User: How can an antibody cover a patch that mixes hydrophobic side chains with acidic groups and exposed backbone? The target is 50S ribosomal protein L23 from a termite gut metagenome.

Target sequence: MEYTTAPLRKVISPKETLKNLPIGVEYEILAKDIKSNVLRSMKTQLEREFDMKFKVSEAGLVDRTKVTRLK

Starting Fv: VH: EVQLLESGPGLVKPSQTLSLTCTVSGGDILSAGISWSWIRQHPGKGLEWIGYIFLGVFRNYNPSLKSRVAMSVDTSKNQFSLTLSSVTAADTAVYYCARLVIQQGYFDIWGQGTLVTVSS VL: DIQMTQSPSSLSASVGDRVTIACRASQSIDDKLNWYQQKPGKAPKLLIYAADNLHSGVPSRFSGSGSGTDFTLTISSVRPEDFATYFCQQYGKYPLTFGQGTKVDIK

Folding the sequences together gives this model.
Amino acid sequence: MEYTTAPLRKVISPKETLKNLPIGVEYEILAKDIKSNVLRSMKTQLEREFDMKFKVSEAGLVDRTKVTRLK
Amino acid sequence: EVQLLESGPGLVKPSQTLSLTCTVSGGDILSAGISWSWIRQHPGKGLEWIGYIFLGVFRNYNPSLKSRVAMSVDTSKNQFSLTLSSVTAADTAVYYCARLVIQQGYFDIWGQGTLVTVSS
Amino acid sequence: DIQMTQSPSSLSASVGDRVTIACRASQSIDDKLNWYQQKPGKAPKLLIYAADNLHSGVPSRFSGSGSGTDFTLTISSVRPEDFATYFCQQYGKYPLTFGQGTKVDIK
């Protein structure tokens, strides 16, 4: 089979990934994937632009953050 | 057609780390609305959900295993992986990878399963 | 965690029989219950989702009912290929949990 070029994979922005979270589920995110200050900035932006609310917590965590979409 | 295949060692010694990889063919591992899960079935018993990873970065783990579980995605190989640390004989099971449709909460595509035995 | 209890644990049936399997959740999960069929040496296969919706390609002799805590899977006229173990699974609350299974054997 001839394999010339794989199509480019669509990269979903970190903000768009938060927008797609199901309501009521707590997720763990590694800092190497999305840093906590970036998550908090995106939370603020999404809550301002849409009828959404998130809980972001890193209490007791060194390399990860917890996020839950509340609405 | 999306297909899932588990790979990894079938025998692991107690206290070591169990490592499994699931190769996804015919689908994009970073698809919204679906997540990539690990489920295990102990001999002659029911099924236990281990956890999933969504969009490569959002991890949701069974609290009973959370302290020992890690999951990751390798997008270049279209694979997702499980590690389970500090294993004992109680971790002997058939391990399945499976696709979860998040909104409807069901697993519509499963790998064939791989037996992992924890023994000295 | 929500515990899922199936009854009976096993049953025997003849081809053509009506088979019913019950699944009870330890707390209300609305309609957030799925059913799977598993044959020996194989992965589970989705049958019913959201209590009463037939998954694509599943024969119409399978049906589901219930809401809240009590759910039923029915096989209206069992066929030889239906002898298997059946599991319920809830997604009303994480962690996702499965019933212990009901084995349906040929009589």

Model: It must bury nonpolar surface while giving polar groups partners in place of water. Initially, CDR-H2 supplies most contacts, spanning the target's helical T17, loop residues L21 and P22, and strand Y27 to L30. Numbering is sequential along each chain; binder residues carry VH or VL, and the rest are the target's. All structures and binding effects here are computed, not measured.

User: Is VH A32R predicted to strengthen or weaken binding?

Model: Neither; predicted binding stays about the same. In CDR-H1, arginine reaches target N20 where alanine has no steady contact, but brings no clear benefit. The starting design remains the incumbent, the best so far, on which the next variant builds.

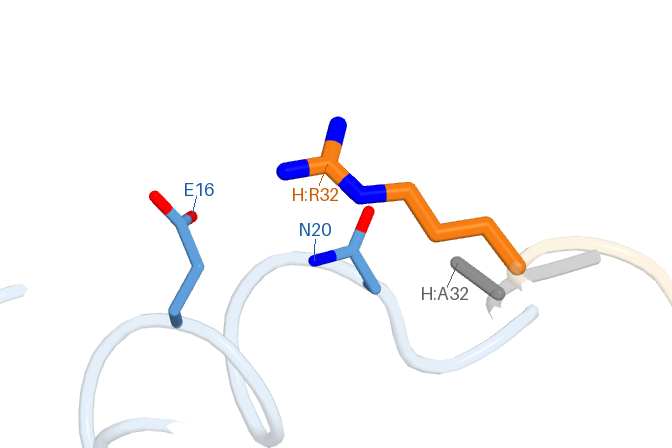
VH A32R near target E16 and N20, with the old side chain gray, the new one orange and target residues blue. In every panel, a dashed line is a polar contact in that particular model; the description keeps to bonds found in a majority of the models.

User: Could VH V57S, N60R and Y61F together cost the binder some grip?

Model: Yes, the predicted grip loosens sharply. The original CDR-H2 residues respectively meet target D33, lean on Y27 and graze E28. The variant cannot be placed reliably, so its contacts offer no explanation.

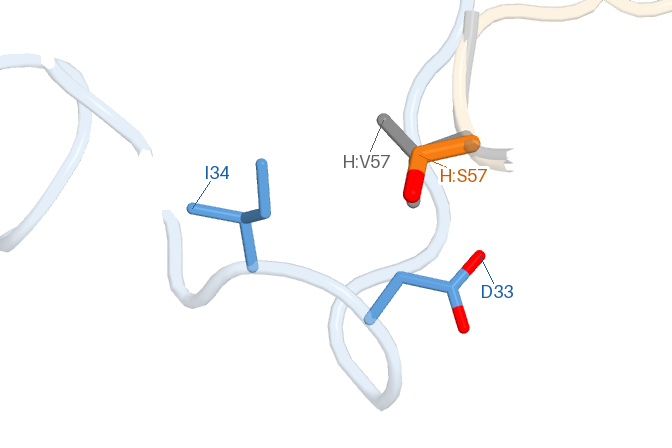
VH V57S near target D33 and I34.

User: Which direction does binding move with VH F58Y?

Model: Upward, in the prediction. This CDR-H2 ring stays among target T17, L21, Y27, I29 and V67, while the added hydroxyl hydrogen-bonds to T17 and the L18 backbone. Tyrosine appears to satisfy polar groups in a largely hydrophobic pocket. This variant becomes the incumbent.

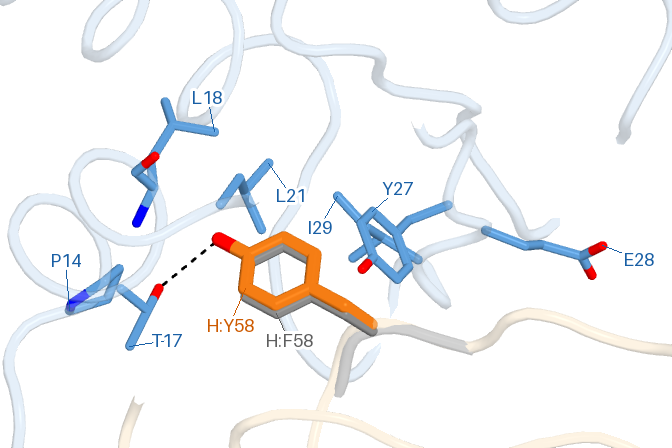
VH F58Y among target T17, L18, L21, Y27 and I29.

User: Should VH Y58I strengthen or weaken binding?

Model: It is predicted to weaken it greatly. Isoleucine loses the hydroxyl's bonds and the contact with target V67. The pose shifts, and VH R59 loses its backbone pairing with target E28. A shorter, branched hydrophobe seems a poor substitute for the ring.

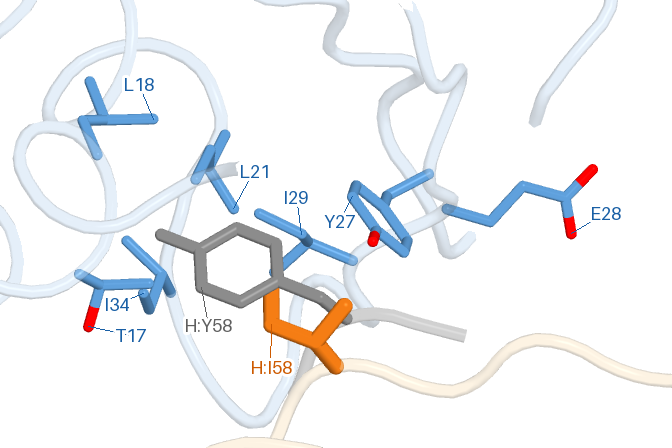
VH Y58I among target T17, L21, Y27 and I29.

User: Could VH I29L and L30I with VL Y94H loosen the hold?

Model: No, the modelled hold tightens, and all three carry forward. In CDR-H1, VH position 29 still lacks steady contact, and VH position 30 grazes target I12 before and after. In CDR-L3, histidine keeps tyrosine's contact with target V25. Elsewhere, VH N60 gains a hydrogen bond to the target's E26 backbone, while VH F54 leaves Y27. That bond may help, but no single change can be credited.

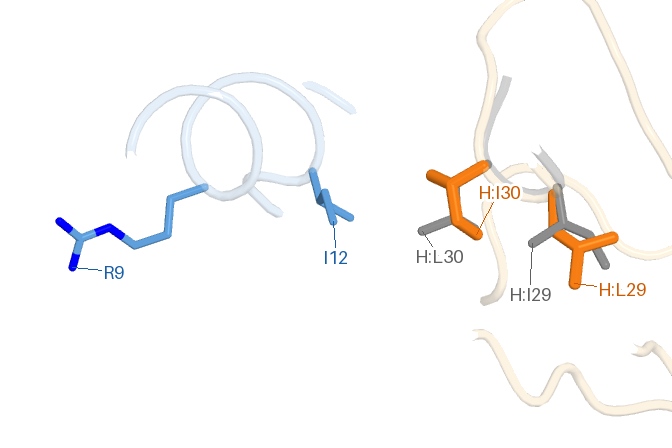
VH L30I and I29L near target R9 and I12.

User: Which way does binding go with VH L55F, Y58F and R59H?

Model: Steeply downward, as computed. VH F55 adds contact with target N20, and VH H59 adds a hydrogen bond to the E28 backbone. However, tyrosine's hydrogen bonds and arginine's salt bridge to target D33 disappear. These losses plausibly outweigh the gains.

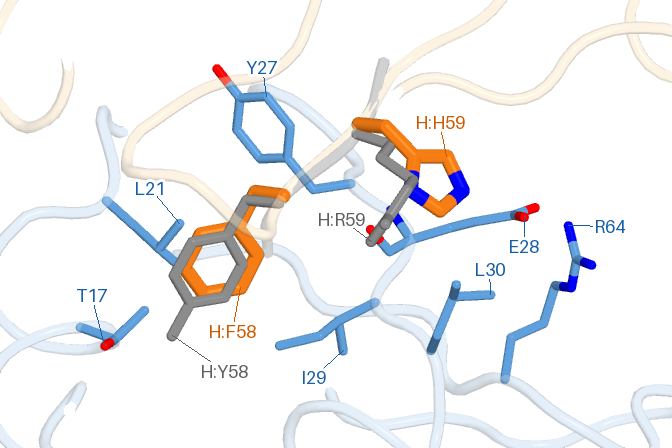
VH Y58F and R59H near target T17, Y27, E28 and L30.

User: Is VH F54Y expected to bind more strongly or more weakly?

Model: More strongly, by prediction. The CDR-H2 ring still rests on target L21 and P22 and now hydrogen-bonds to the N20 backbone, while VH A32 also settles against N20. The hydroxyl probably anchors the ring without sacrificing packing. This is the new incumbent.

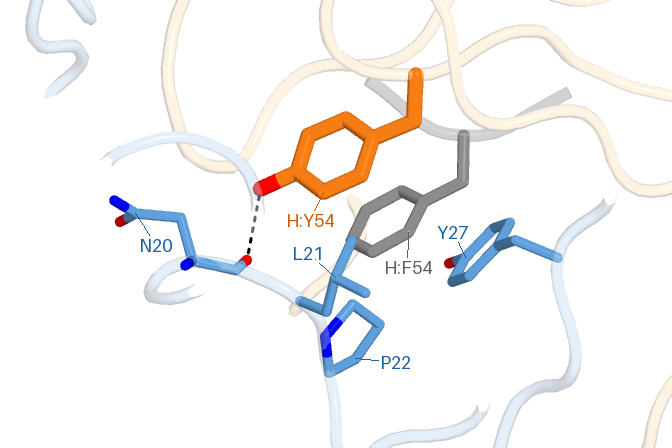
VH F54Y beside target N20, L21, P22 and Y27.

User: Could VH L55I cost some grip?

Model: Yes, much of the predicted grip goes. Leucine touches target T17, whereas isoleucine finds no steady partner. The pose moves, and VH Y54 loses its N20 bond and P22 contact. Branching nearer the backbone may fit this loop badly.

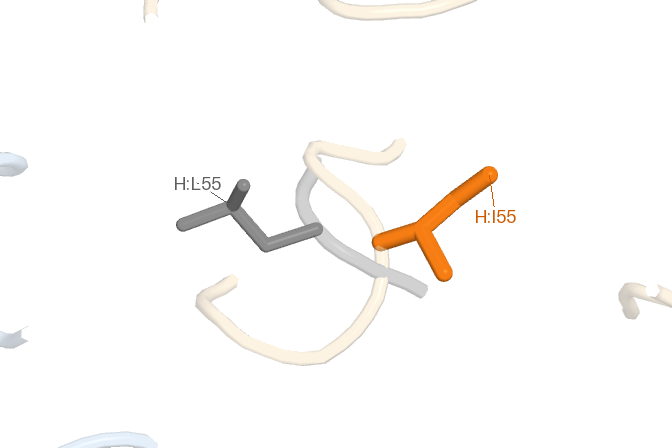
VH L55I, with the old binder laid onto the new pose and no target residue close enough to draw.

User: Where does binding move with VL Y49H?

Model: Nowhere; the prediction stays essentially flat. Neither residue at this framework position steadily touches the target, which probably explains the indifference. The incumbent stays.

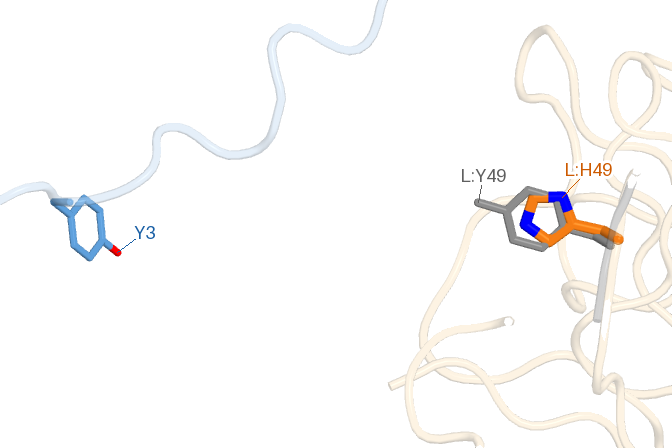
VL Y49H with target Y3.

User: Does VH R59V strengthen or weaken binding?

Model: It is predicted to weaken it. Valine keeps the backbone pairing with target E28 and touches that residue, but gives up L30 packing and the D33 salt bridge. Arginine's reach and charge both seem useful.

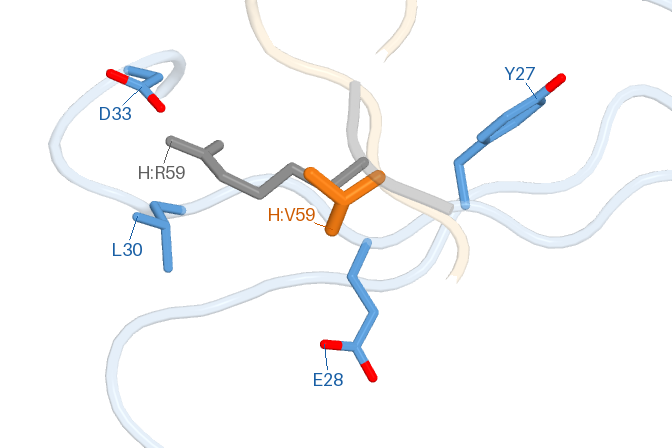
VH R59V near target Y27, E28, L30 and D33.

User: Might VH L55S and V57Y with VL H94W cost some hold?

Model: Yes, the computed hold loosens greatly. Serine adds a hydrogen bond to target T17, tyrosine extends beyond D33 to P14 and I34, and tryptophan stays on V25. Yet the binder shifts, and VH Y54 loses its N20 bond and P22 contact. The new contacts may come at the expense of better ones.

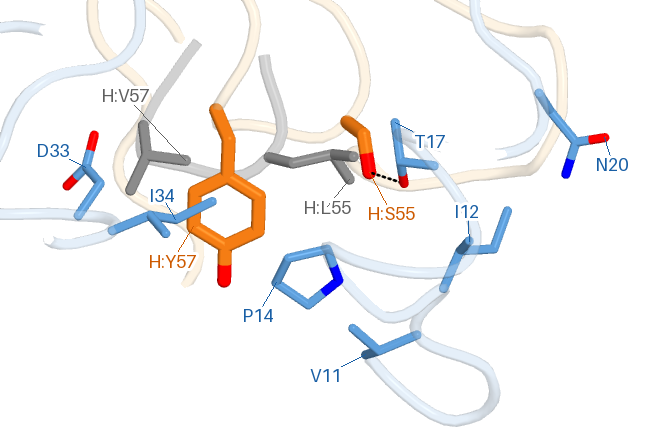
VH V57Y and L55S near target P14, T17, D33 and I34.

User: Which direction does binding take with VH Y58F alone?

Model: Downward, in the model. Phenylalanine keeps the pocket packing but cannot hydrogen-bond to target T17 or the L18 backbone, and VH A32 leaves N20. This reversal isolates the hydroxyl and supports its value.

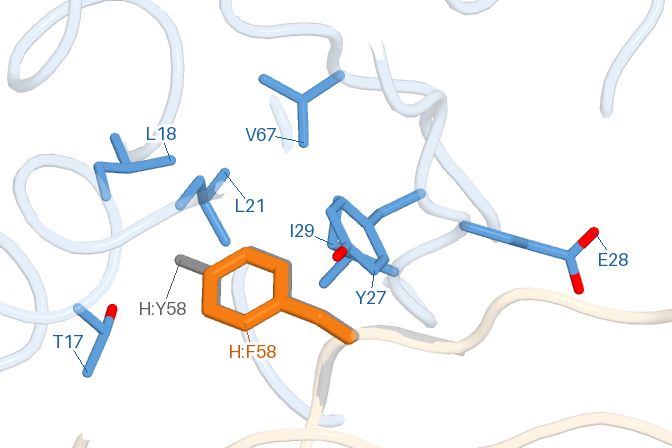
VH Y58F among target T17, L18, L21, Y27, I29 and V67.

User: Do VH A32T and R59W with VL D31Y strengthen or weaken binding?

Model: They are predicted to weaken it. Threonine touches target N20 as alanine does, and the CDR-L1 position has no steady contact either way. Tryptophan keeps the backbone pairing and lies against target E28 and R64, but lacks arginine's L30 contact and D33 salt bridge. That loss is a plausible cause, though not isolated here.

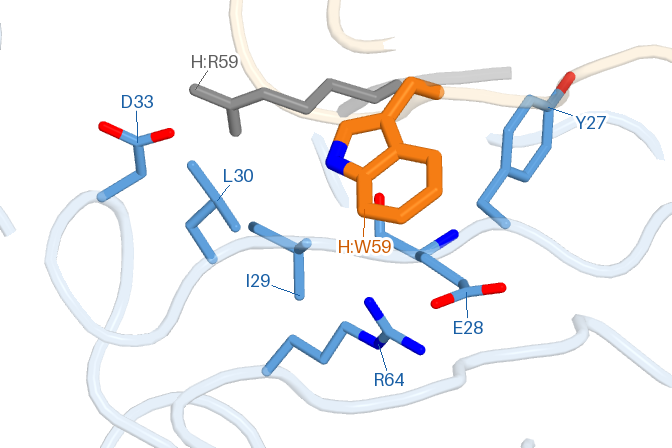
VH R59W near target E28, L30, D33 and R64.

User: Could VH Y54S, V57K and Y58R loosen the grip?

Model: Yes, the expected grip is far weaker. No trustworthy pose emerges, so the new contacts are unknown. Removing both rings around target L21 and putting charge at the pocket position could each contribute.

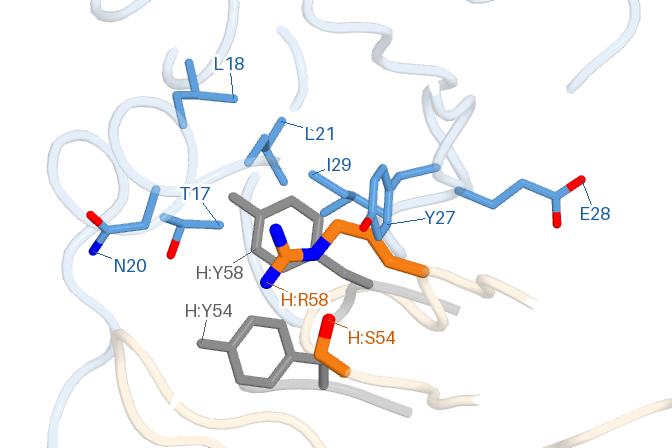
VH Y58R and Y54S with target T17, N20, L21 and Y27.

User: Which way does VH Y54E move binding?

Model: Far downward, by prediction. Glutamate only brushes target L21 and Y27, losing tyrosine's N20 bond and P22 packing. In the shifted pose, VH Y58 loses its L18 bond and V67 contact. A new salt bridge from framework VH K66 to target E26 apparently cannot compensate.

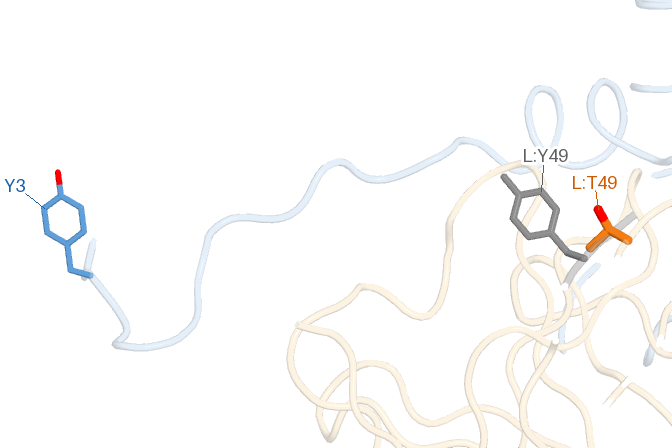
VL Y49T with target Y3.

User: The order needs correcting: VL Y49T comes before VH Y54E, on the same incumbent. Does it strengthen or weaken binding?

Model: Neither; predicted binding stays about the same. Threonine, like tyrosine and histidine at this framework position, makes no steady target contact. The incumbent stays, both after this variant and after VH Y54E.

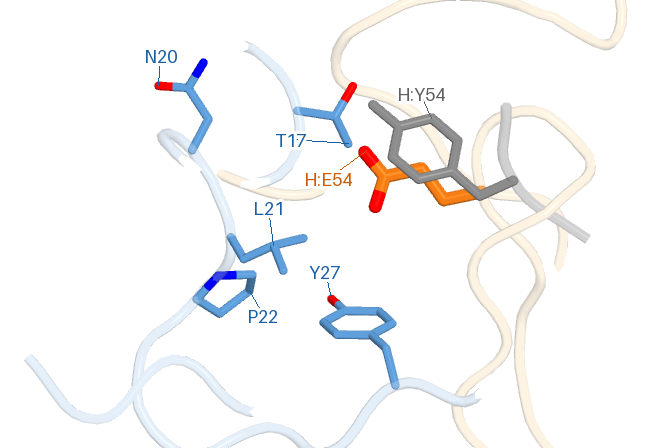
VH Y54E near target N20, L21, P22 and Y27.

User: Which design comes out best?

Model: The incumbent with VH I29L, L30I, F54Y and F58Y plus VL Y94H. It is predicted to bind far better than the start, with a confidently modelled interface.

Its sequence: VH: EVQLLESGPGLVKPSQTLSLTCTVSGGDLISAGISWSWIRQHPGKGLEWIGYIYLGVYRNYNPSLKSRVAMSVDTSKNQFSLTLSSVTAADTAVYYCARLVIQQGYFDIWGQGTLVTVSS VL: DIQMTQSPSSLSASVGDRVTIACRASQSIDDKLNWYQQKPGKAPKLLIYAADNLHSGVPSRFSGSGSGTDFTLTISSVRPEDFATYFCQQYGKHPLTFGQGTKVDIK

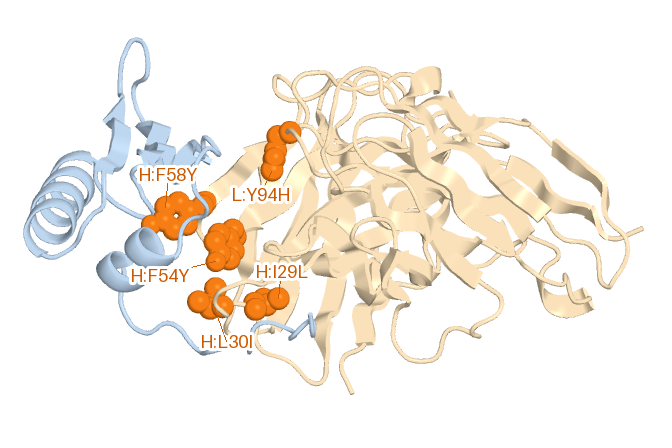
The final complex, with the target pale blue, the binder pale orange and side chains differing from the start as orange spheres.

User: What does this target want from a binder?

Model: The predictions favor a CDR-H2 whose rings both pack and hydrogen-bond: VH Y58 between the target's helix and strands, and VH Y54 over target L21 and P22, reaching the N20 backbone. They favor leucine at VH 55 against target T17, and long, positive VH R59, pairing with the E28 backbone and bridging to D33. VH Y52, V57, N60 and I102 and VL H94 provide surrounding contacts whose individual worth is untested.

They disfavor removing either tyrosine's hydroxyl or ring, placing isoleucine at VH 55, and giving up the arginine. Extra contacts are no guarantee of better predicted binding, especially when they displace those anchors.